Interviewer: The target is a winged helix-turn-helix domain-containing protein from an uncultured Acetatifactor species, possibly just one domain of it.

The target sequence is: MSCWCVLKRNECSQNVYRMDNVAIHEKEHMVLLDGNPVELKPMEYSLLLMLVRHPNMVFSREQLLQEVWGDRYFGETRTVDNHIAILRKKLNWSEKIVTVHRVGYKLEVR

The starting minibinder, 69 residues long, is: EDYEILFAEREEESGDLFFVFEDKNGNFYHAGKGRVYVADDDYGRYVEVPYSAKTIKELIKLAEEFLAQ

Predicted complex (target, then binder):
Amino acid sequence: MSCWCVLKRNECSQNVYRMDNVAIHEKEHMVLLDGNPVELKPMEYSLLLMLVRHPNMVFSREQLLQEVWGDRYFGETRTVDNHIAILRKKLNWSEKIVTVHRVGYKLEVR
Amino acid sequence: EDYEILFAEREEESGDLFFVFEDKNGNFYHAGKGRVYVADDDYGRYVEVPYSAKTIKELIKLAEEFLAQ
């Protein structure tokens, strides 16, 4: 869901997502945890964006692979598990990114 | 040697163990079938990191302990 600030400054391409203690400034590829910058690699960042854009939606590993890595990735689906583990650690989100057994992952928002 | 297991899963049918770990320097890796790779392979490449057989056995034991909890 776009924030109103994107619509007011001719910065319609710039989105800011806020989820608990994390703020994501999409155009700058900048993620803040409790106001402090967190370094995310490109696919870590892209995966984070997919999840925050679709809170509470369950994505299969195959869906995440297709949507985040795209058609040209032919490696193991386990790369999704790798990136989820890293995001959980870097954002202290072990309880927010939920594994749905035999289905996939979701970002849980209350 | 301080390794932290962040994720582990045993494939039901094959029995293969897959896991993600962090070393003491904050580097992330994933492991499967006795091989270790950089965990953030953003470009679909598997960049293998050479670990000794002794260290791999140690990591597997830690990952199995993680799964048992």

Where does it sit?

Designer: Its strands and loops lie across target helices and nearby loops, including basic R61, R78 and K89, acidic D81, polar N82, and nonpolar M43 and I86. All structures and changes in binding here are computed, not measured. Each round modifies the working design, initially this starting sequence, and only predicted improvements carry forward.

Interviewer: Help me understand how E9L affects recognition of the target.

Designer: Predicted recognition suffers badly. Binder E9, in the first strand, forms salt bridges with target R61 and R78, despite lying near D81. Leucine cannot pair with either arginine, which may be why no reliable binding arrangement emerges.

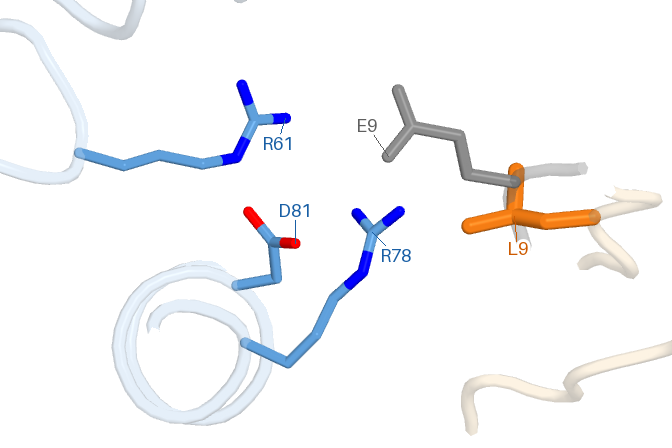
E9L overlaid on the earlier pose near target R61, R78 and D81, with the old side chain gray, the new one orange and target residues blue. Each close-up shows one of several predicted models, with close polar atoms joined by dashes; a bond that most other predictions lack is treated as absent in the text.

Interviewer: Is E9R+D42F a weaker or stronger partner?

Designer: Much weaker, the prediction suggests, with no convincing placement. The binder's charge reverses opposite two target arginines, while its loop loses D42, which rests against target M43 and hydrogen-bonds to H83. Either mutation could be responsible.

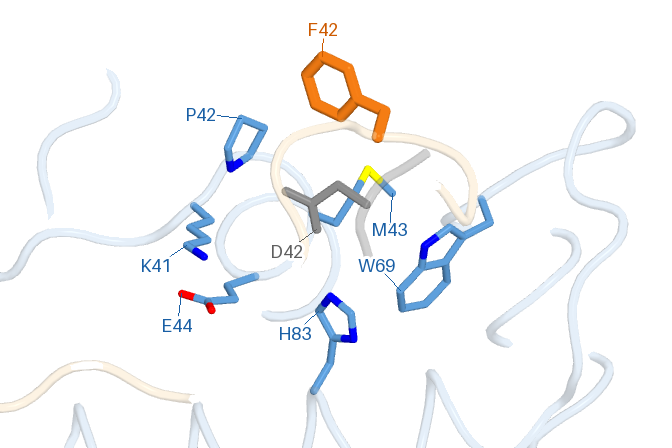
D42F beside target K41, M43, W69 and H83.

Interviewer: How would you describe the impact of D42A+G44V?

Designer: Negligible, as modelled, so neither loop mutation is kept. Binder A42 trades the M43 and H83 contacts for a backbone hydrogen bond to target Y73, which V44, like the glycine, only grazes. The binder shifts and its D41 engages target K41 and M43, perhaps offsetting bonds lost elsewhere.

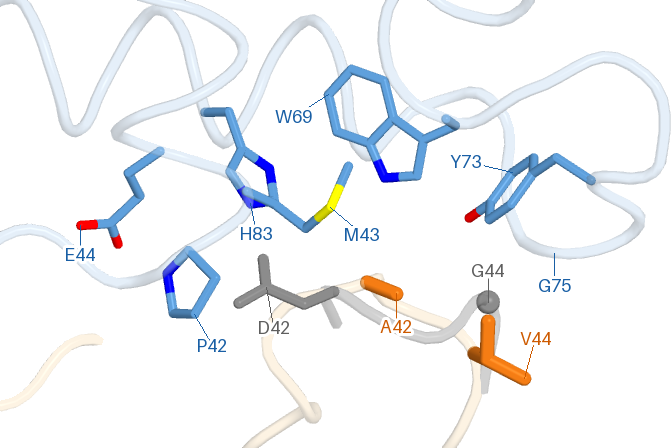
D42A+G44V near target M43, Y73 and H83.

Interviewer: Does F18D+A39Q outperform the working design?

Designer: No, it is predicted to underperform severely, and its position is uncertain. Binder F18, in the second strand, lies against target R78, and aspartate removes that aromatic surface. Glutamine might also disturb the fourth strand, where binder A39's backbone bonds to target N82.

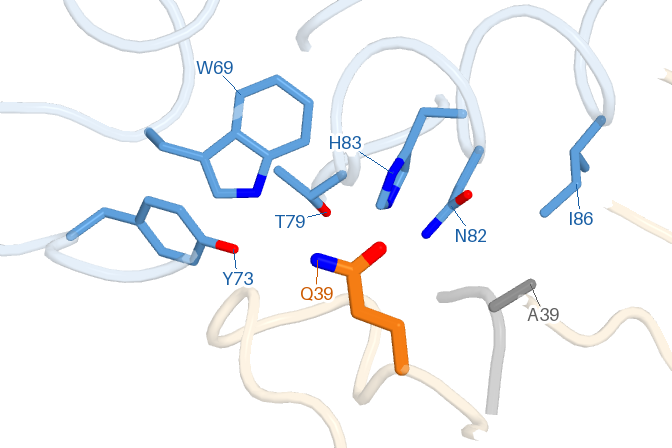
A39Q overlaid on the earlier pose near target T79, N82 and H83.

Interviewer: With F7H, does the binder become less sticky?

Designer: No, it is predicted to become stickier, and F7H joins the working design. This first-strand histidine lies against target D81, as phenylalanine does. The binder shifts: V20 moves from target A85 to I86, A39's backbone bonds to target K41, and the bridges to target R61 and R102 disappear. That mixed exchange doesn't clearly explain the gain.

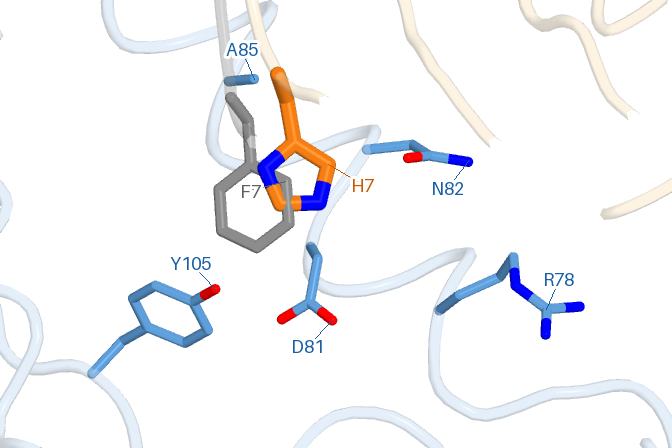
F7H beside target D81, A85 and Y105.

Interviewer: Would E9R alone tighten or loosen the grip?

Designer: Loosen it greatly, by prediction. Binder R9 pairs with target D81 but sits near the like charge of R61, and both binder positions 9 and 11 lose their bridges to target R78. Pairing with that arginine seems more valuable than pairing with the aspartate.

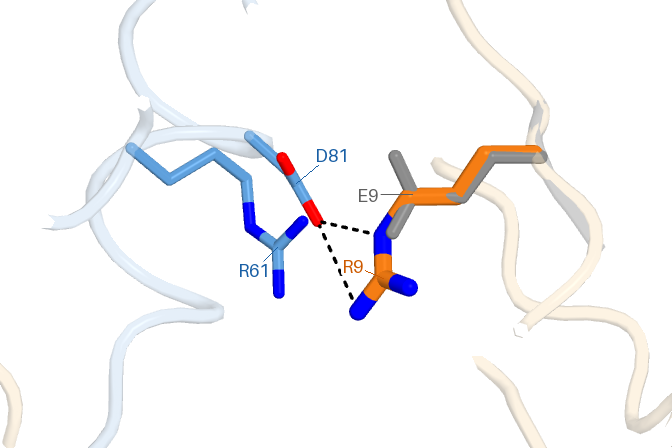
E9R near target R61 and D81, with the old binder overlaid on the new pose.

Interviewer: What does F18W+Y43R do to recognition?

Designer: Computed recognition suffers heavily. Binder W18 still leans on target R78, but loop residue 43 loses its light touch on target M43, and binder H7 leaves target D81. A bulkier ring or added positive charge might suit this basic surface poorly, though their effects can't be separated.

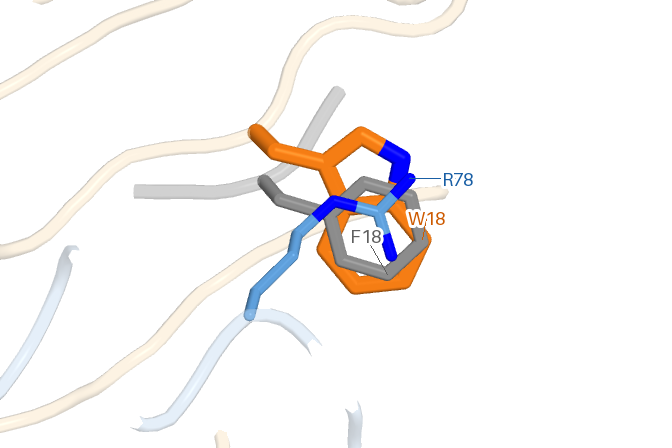
F18W beside target R78.

Interviewer: Does E9Y+F18Y make a weaker or stronger partner?

Designer: Weaker, it appears from the prediction. Binder Y9 keeps contact with target R78 but cannot form a salt bridge, Y18 has no lasting contact, and E11 loses its bridge too. Aromatic contact seems a poor substitute for charge pairing here.

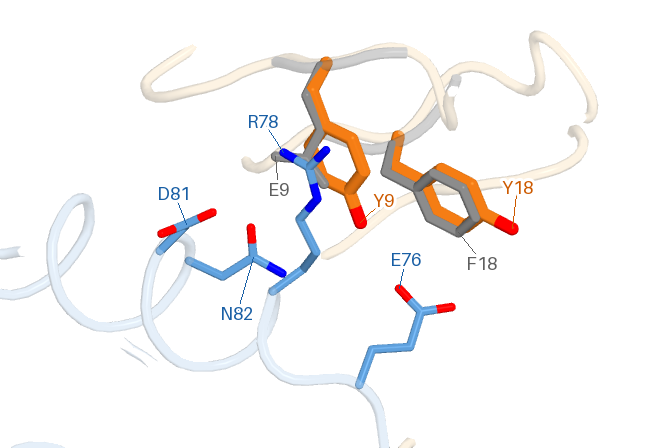
E9Y+F18Y near target E76, R78, D81 and N82.

Interviewer: What is the impact of F18R+A39N?

Designer: Strongly negative, as computed, with no dependable binding position. Binder R18 puts a positive charge where phenylalanine meets target R78, which probably causes repulsion. Asparagine could also upset the backbone bond from binder position 39 to target K41.

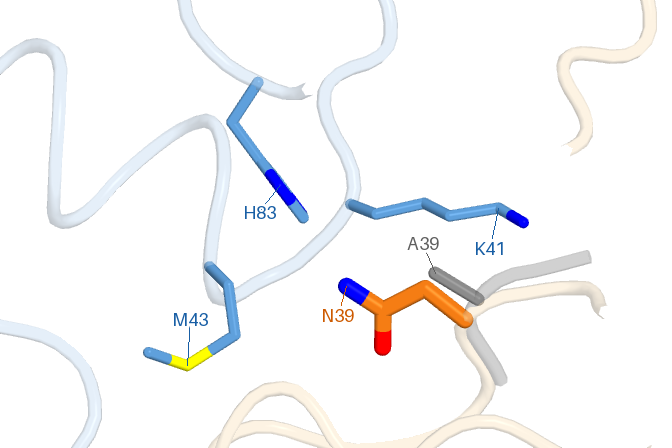
A39N near target K41, M43 and H83.

Interviewer: Does L6Y+Y43S bind better than the working design?

Designer: No, it is expected to fall far short. In the binder's first strand, Y6 keeps leucine's contact with target K89 and adds A85, plus hydrogen bonds to R88 and K89. Binder S43 brushes target Y73 instead of M43. But the binder shifts, and its E4 and E9 lose their bridges to target K89 and R78, possibly outweighing the additions.

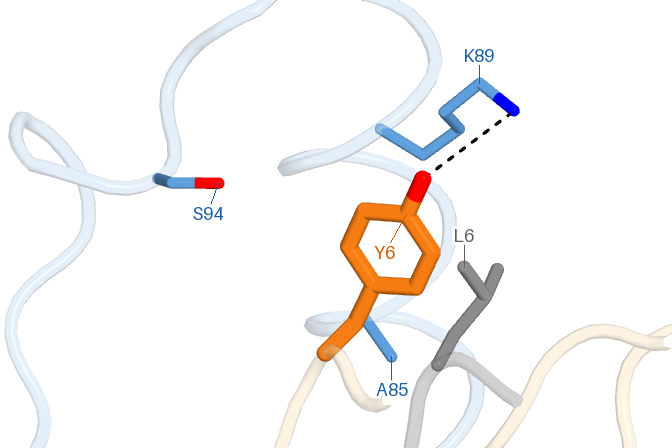
L6Y beside target A85, K89 and S94.

Interviewer: Is the binder less sticky with F28W+H30Q?

Designer: Yes, far less in the prediction, which yields no trustworthy complex. Both positions are in the third strand, where binder F28 nestles against target I86, K89 and K90, and H30 hydrogen-bonds to target N82. Tryptophan may be too large, or glutamine may not reproduce histidine's fit.

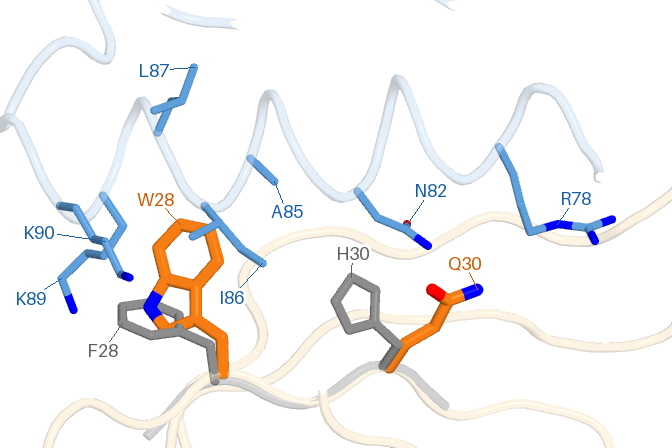
F28W+H30Q overlaid on the earlier pose near target N82, I86, K89 and K90.

Interviewer: Would H7D+F28Y tighten or loosen the hold?

Designer: Loosen it sharply, as modelled. Binder D7 leaves target D81, plausibly because like charges repel, and only skims A85, R88 and Y105. In the shifted pose, binder Y28 retains target I86 and K90 but loses K89.

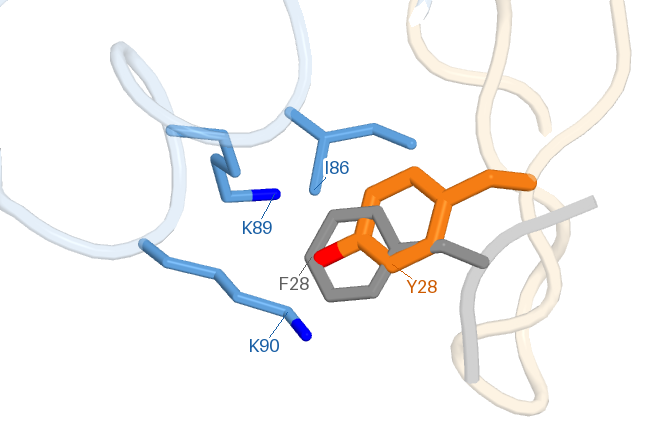
F28Y beside target I86, K89 and K90.

Interviewer: How does V38Q affect recognition?

Designer: Predicted recognition suffers. Binder V38, in the fourth strand, only grazes target K41, and glutamine finds no consistent partner. The binder moves, regaining bridges to target R61 and R102 while its V20 and A39 let go of target I86 and K41. These contacts leave the cause unclear.

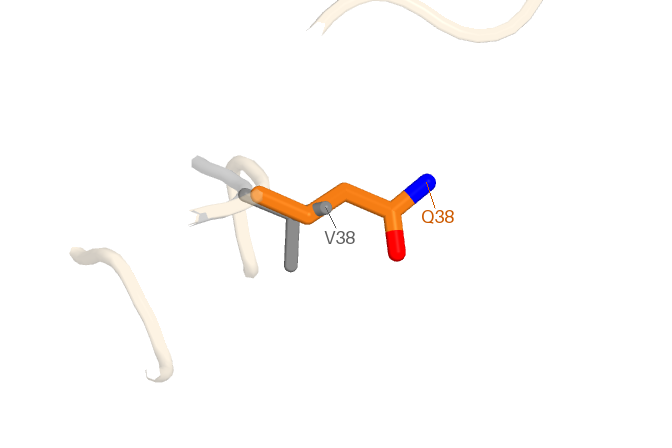
V38Q with the old binder overlaid on the new pose and no target residue close enough to draw.

Interviewer: Is E9Y+Y43V a stronger partner or a weaker one?

Designer: Far weaker, by prediction. Binder Y9 again touches target R78 without a salt bridge, and E11 again loses its own. Binder V43 also gives up the slight contact with target M43. The recurring loss at R78 is suggestive, but valine may add to the damage.

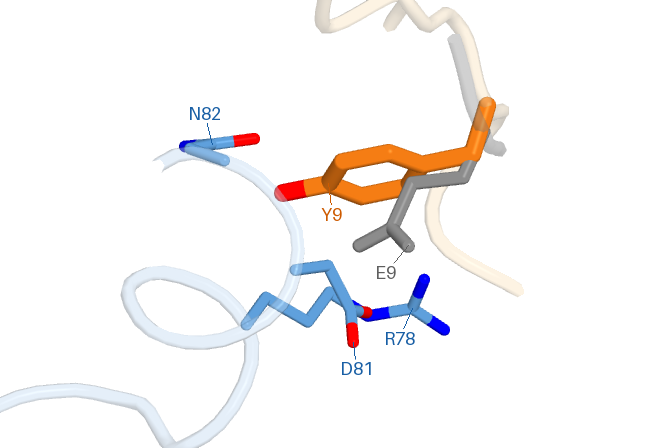
E9Y near target R78, D81 and N82.

Interviewer: How would you describe the impact of F28Y alone?

Designer: Very negative, the prediction indicates. Binder Y28 still meets target I86, K89 and K90, although binder V20 and A39 lose their holds on target I86 and K41. The only addition is a hydroxyl, which may be costly to bury among isoleucine and the lysines' hydrocarbon stems.

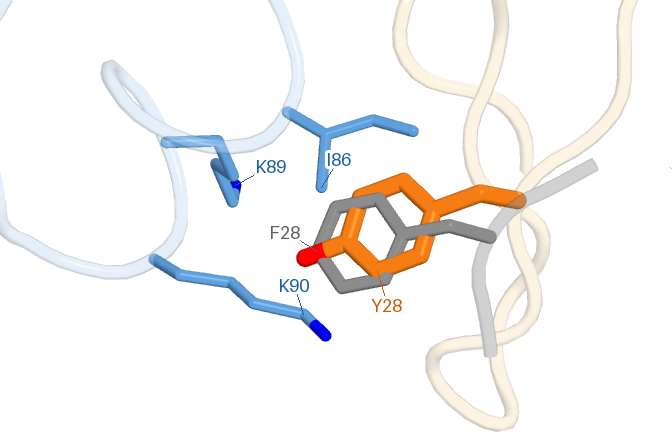
F28Y among target I86, K89 and K90.

Interviewer: Does E4A+G44S outperform the working design?

Designer: No, its computed binding is far poorer, with no well-defined placement. Alanine removes the first-strand bridge from binder E4 to target K89. Serine adds a side chain where the binder's loop skirts target M43, W69 and Y73. Valine there is tolerated alongside D42A, which points tentatively toward the lost bridge.

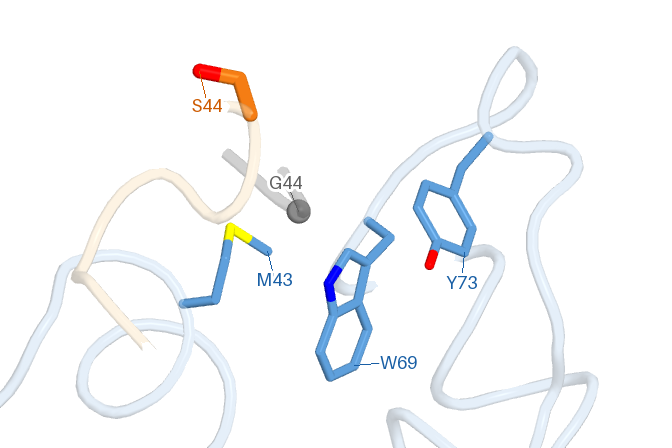
G44S overlaid on the earlier pose near target M43, W69 and Y73.

Interviewer: Does E1Q+D16N make the binder less sticky?

Designer: No, it is modelled as stickier, so both join F7H in the working design. Neither the binder's first residue nor position 16, in the second strand, holds a target contact before or after. Binder D41 gains contact with target M43 and a hydrogen bond to its backbone. Removing negative charge may help indirectly, but neither mutation is isolated.

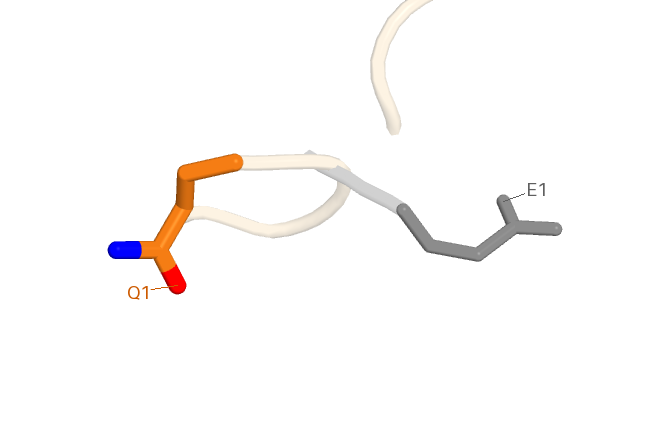
E1Q with the old binder overlaid on the new pose and no target residue near enough to show.

Interviewer: Would H30S tighten or loosen the grip?

Designer: Loosen it, according to the prediction. Binder H30 presses against target N82 and hydrogen-bonds to it, whereas serine hardly reaches it. The binder shifts, and its H7 leaves target D81. Serine is polar but probably too short.

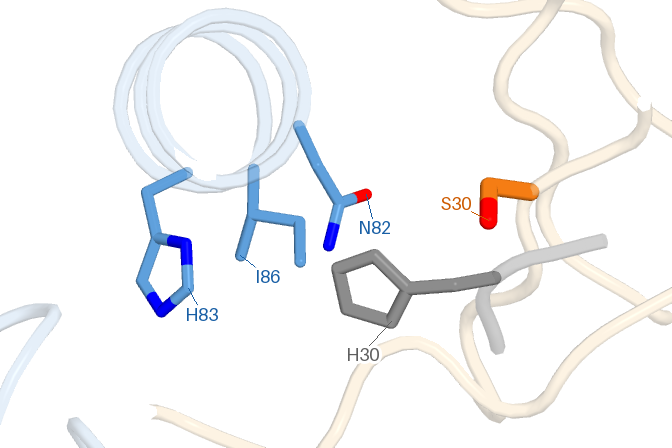
H30S near target N82, H83 and I86.

Interviewer: What effect does H7F+G32V have on recognition?

Designer: Predicted recognition improves, and both are kept. The restored binder F7 meets target D81 and Y105, where histidine meets D81 and A85. The binder shifts, its E12 regains target R102, and its F18 reaches target D81. Binder position 32 has no regular target contact either way, but valine might steady the third strand. Since histidine is favored in the earlier round, context seems to matter, though G32V is never tried alone.

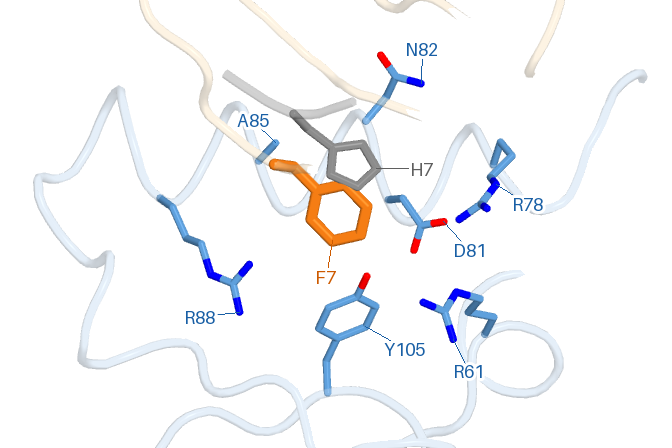
H7F beside target D81, A85 and Y105.

Interviewer: Which design is best overall?

Designer: That one, which differs from the start by E1Q+D16N+G32V. It is predicted to bind far better than the start, with a confidently modelled interface, although none of those residues steadily touches the target.

Its sequence is: QDYEILFAEREEESGNLFFVFEDKNGNFYHAVKGRVYVADDDYGRYVEVPYSAKTIKELIKLAEEFLAQ

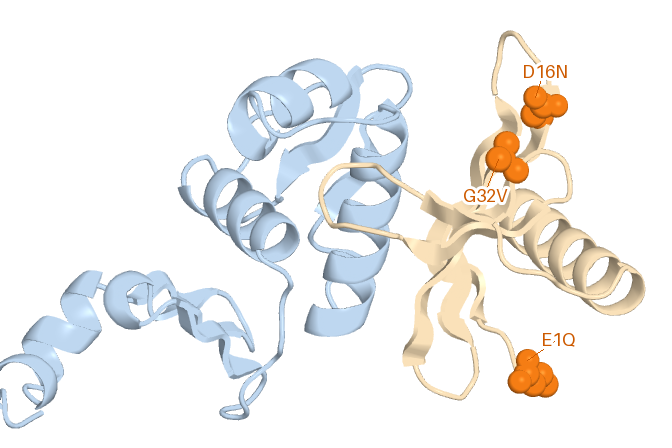
The final complex, with the target pale blue, the binder pale orange and side chains that differ from the start as orange spheres.

Interviewer: What does this target want from a binder?

Designer: The predictions favor acidic side chains facing its basic ones: binder E9 and E11 at target R78, binder E4 and E22 at target K89, and binder E12 at target R102. The evidence is strongest for E9, since every variant replacing it fares worse.

They also favor phenylalanine at binder position 28, against target I86 and K90, and histidine at 30, reaching target N82. Binder F18 against target R78 looks valuable too, although it only changes alongside other mutations. Binder position 7 accepts phenylalanine or histidine beside target D81, and nonpolar L6 and V20 cover target K89 and A85. In the final model, binder D42 and Y43 engage target M43 and W69, while binder Y46 hydrogen-bonds to target T79 and N82.

The predictions argue against positive charge facing the target's arginines, a hydroxyl on binder F28, serine at 30 and glutamine at 38. They favor keeping the contact surface largely intact while exploring positions away from it, where trimming charge or replacing a strand glycine may help.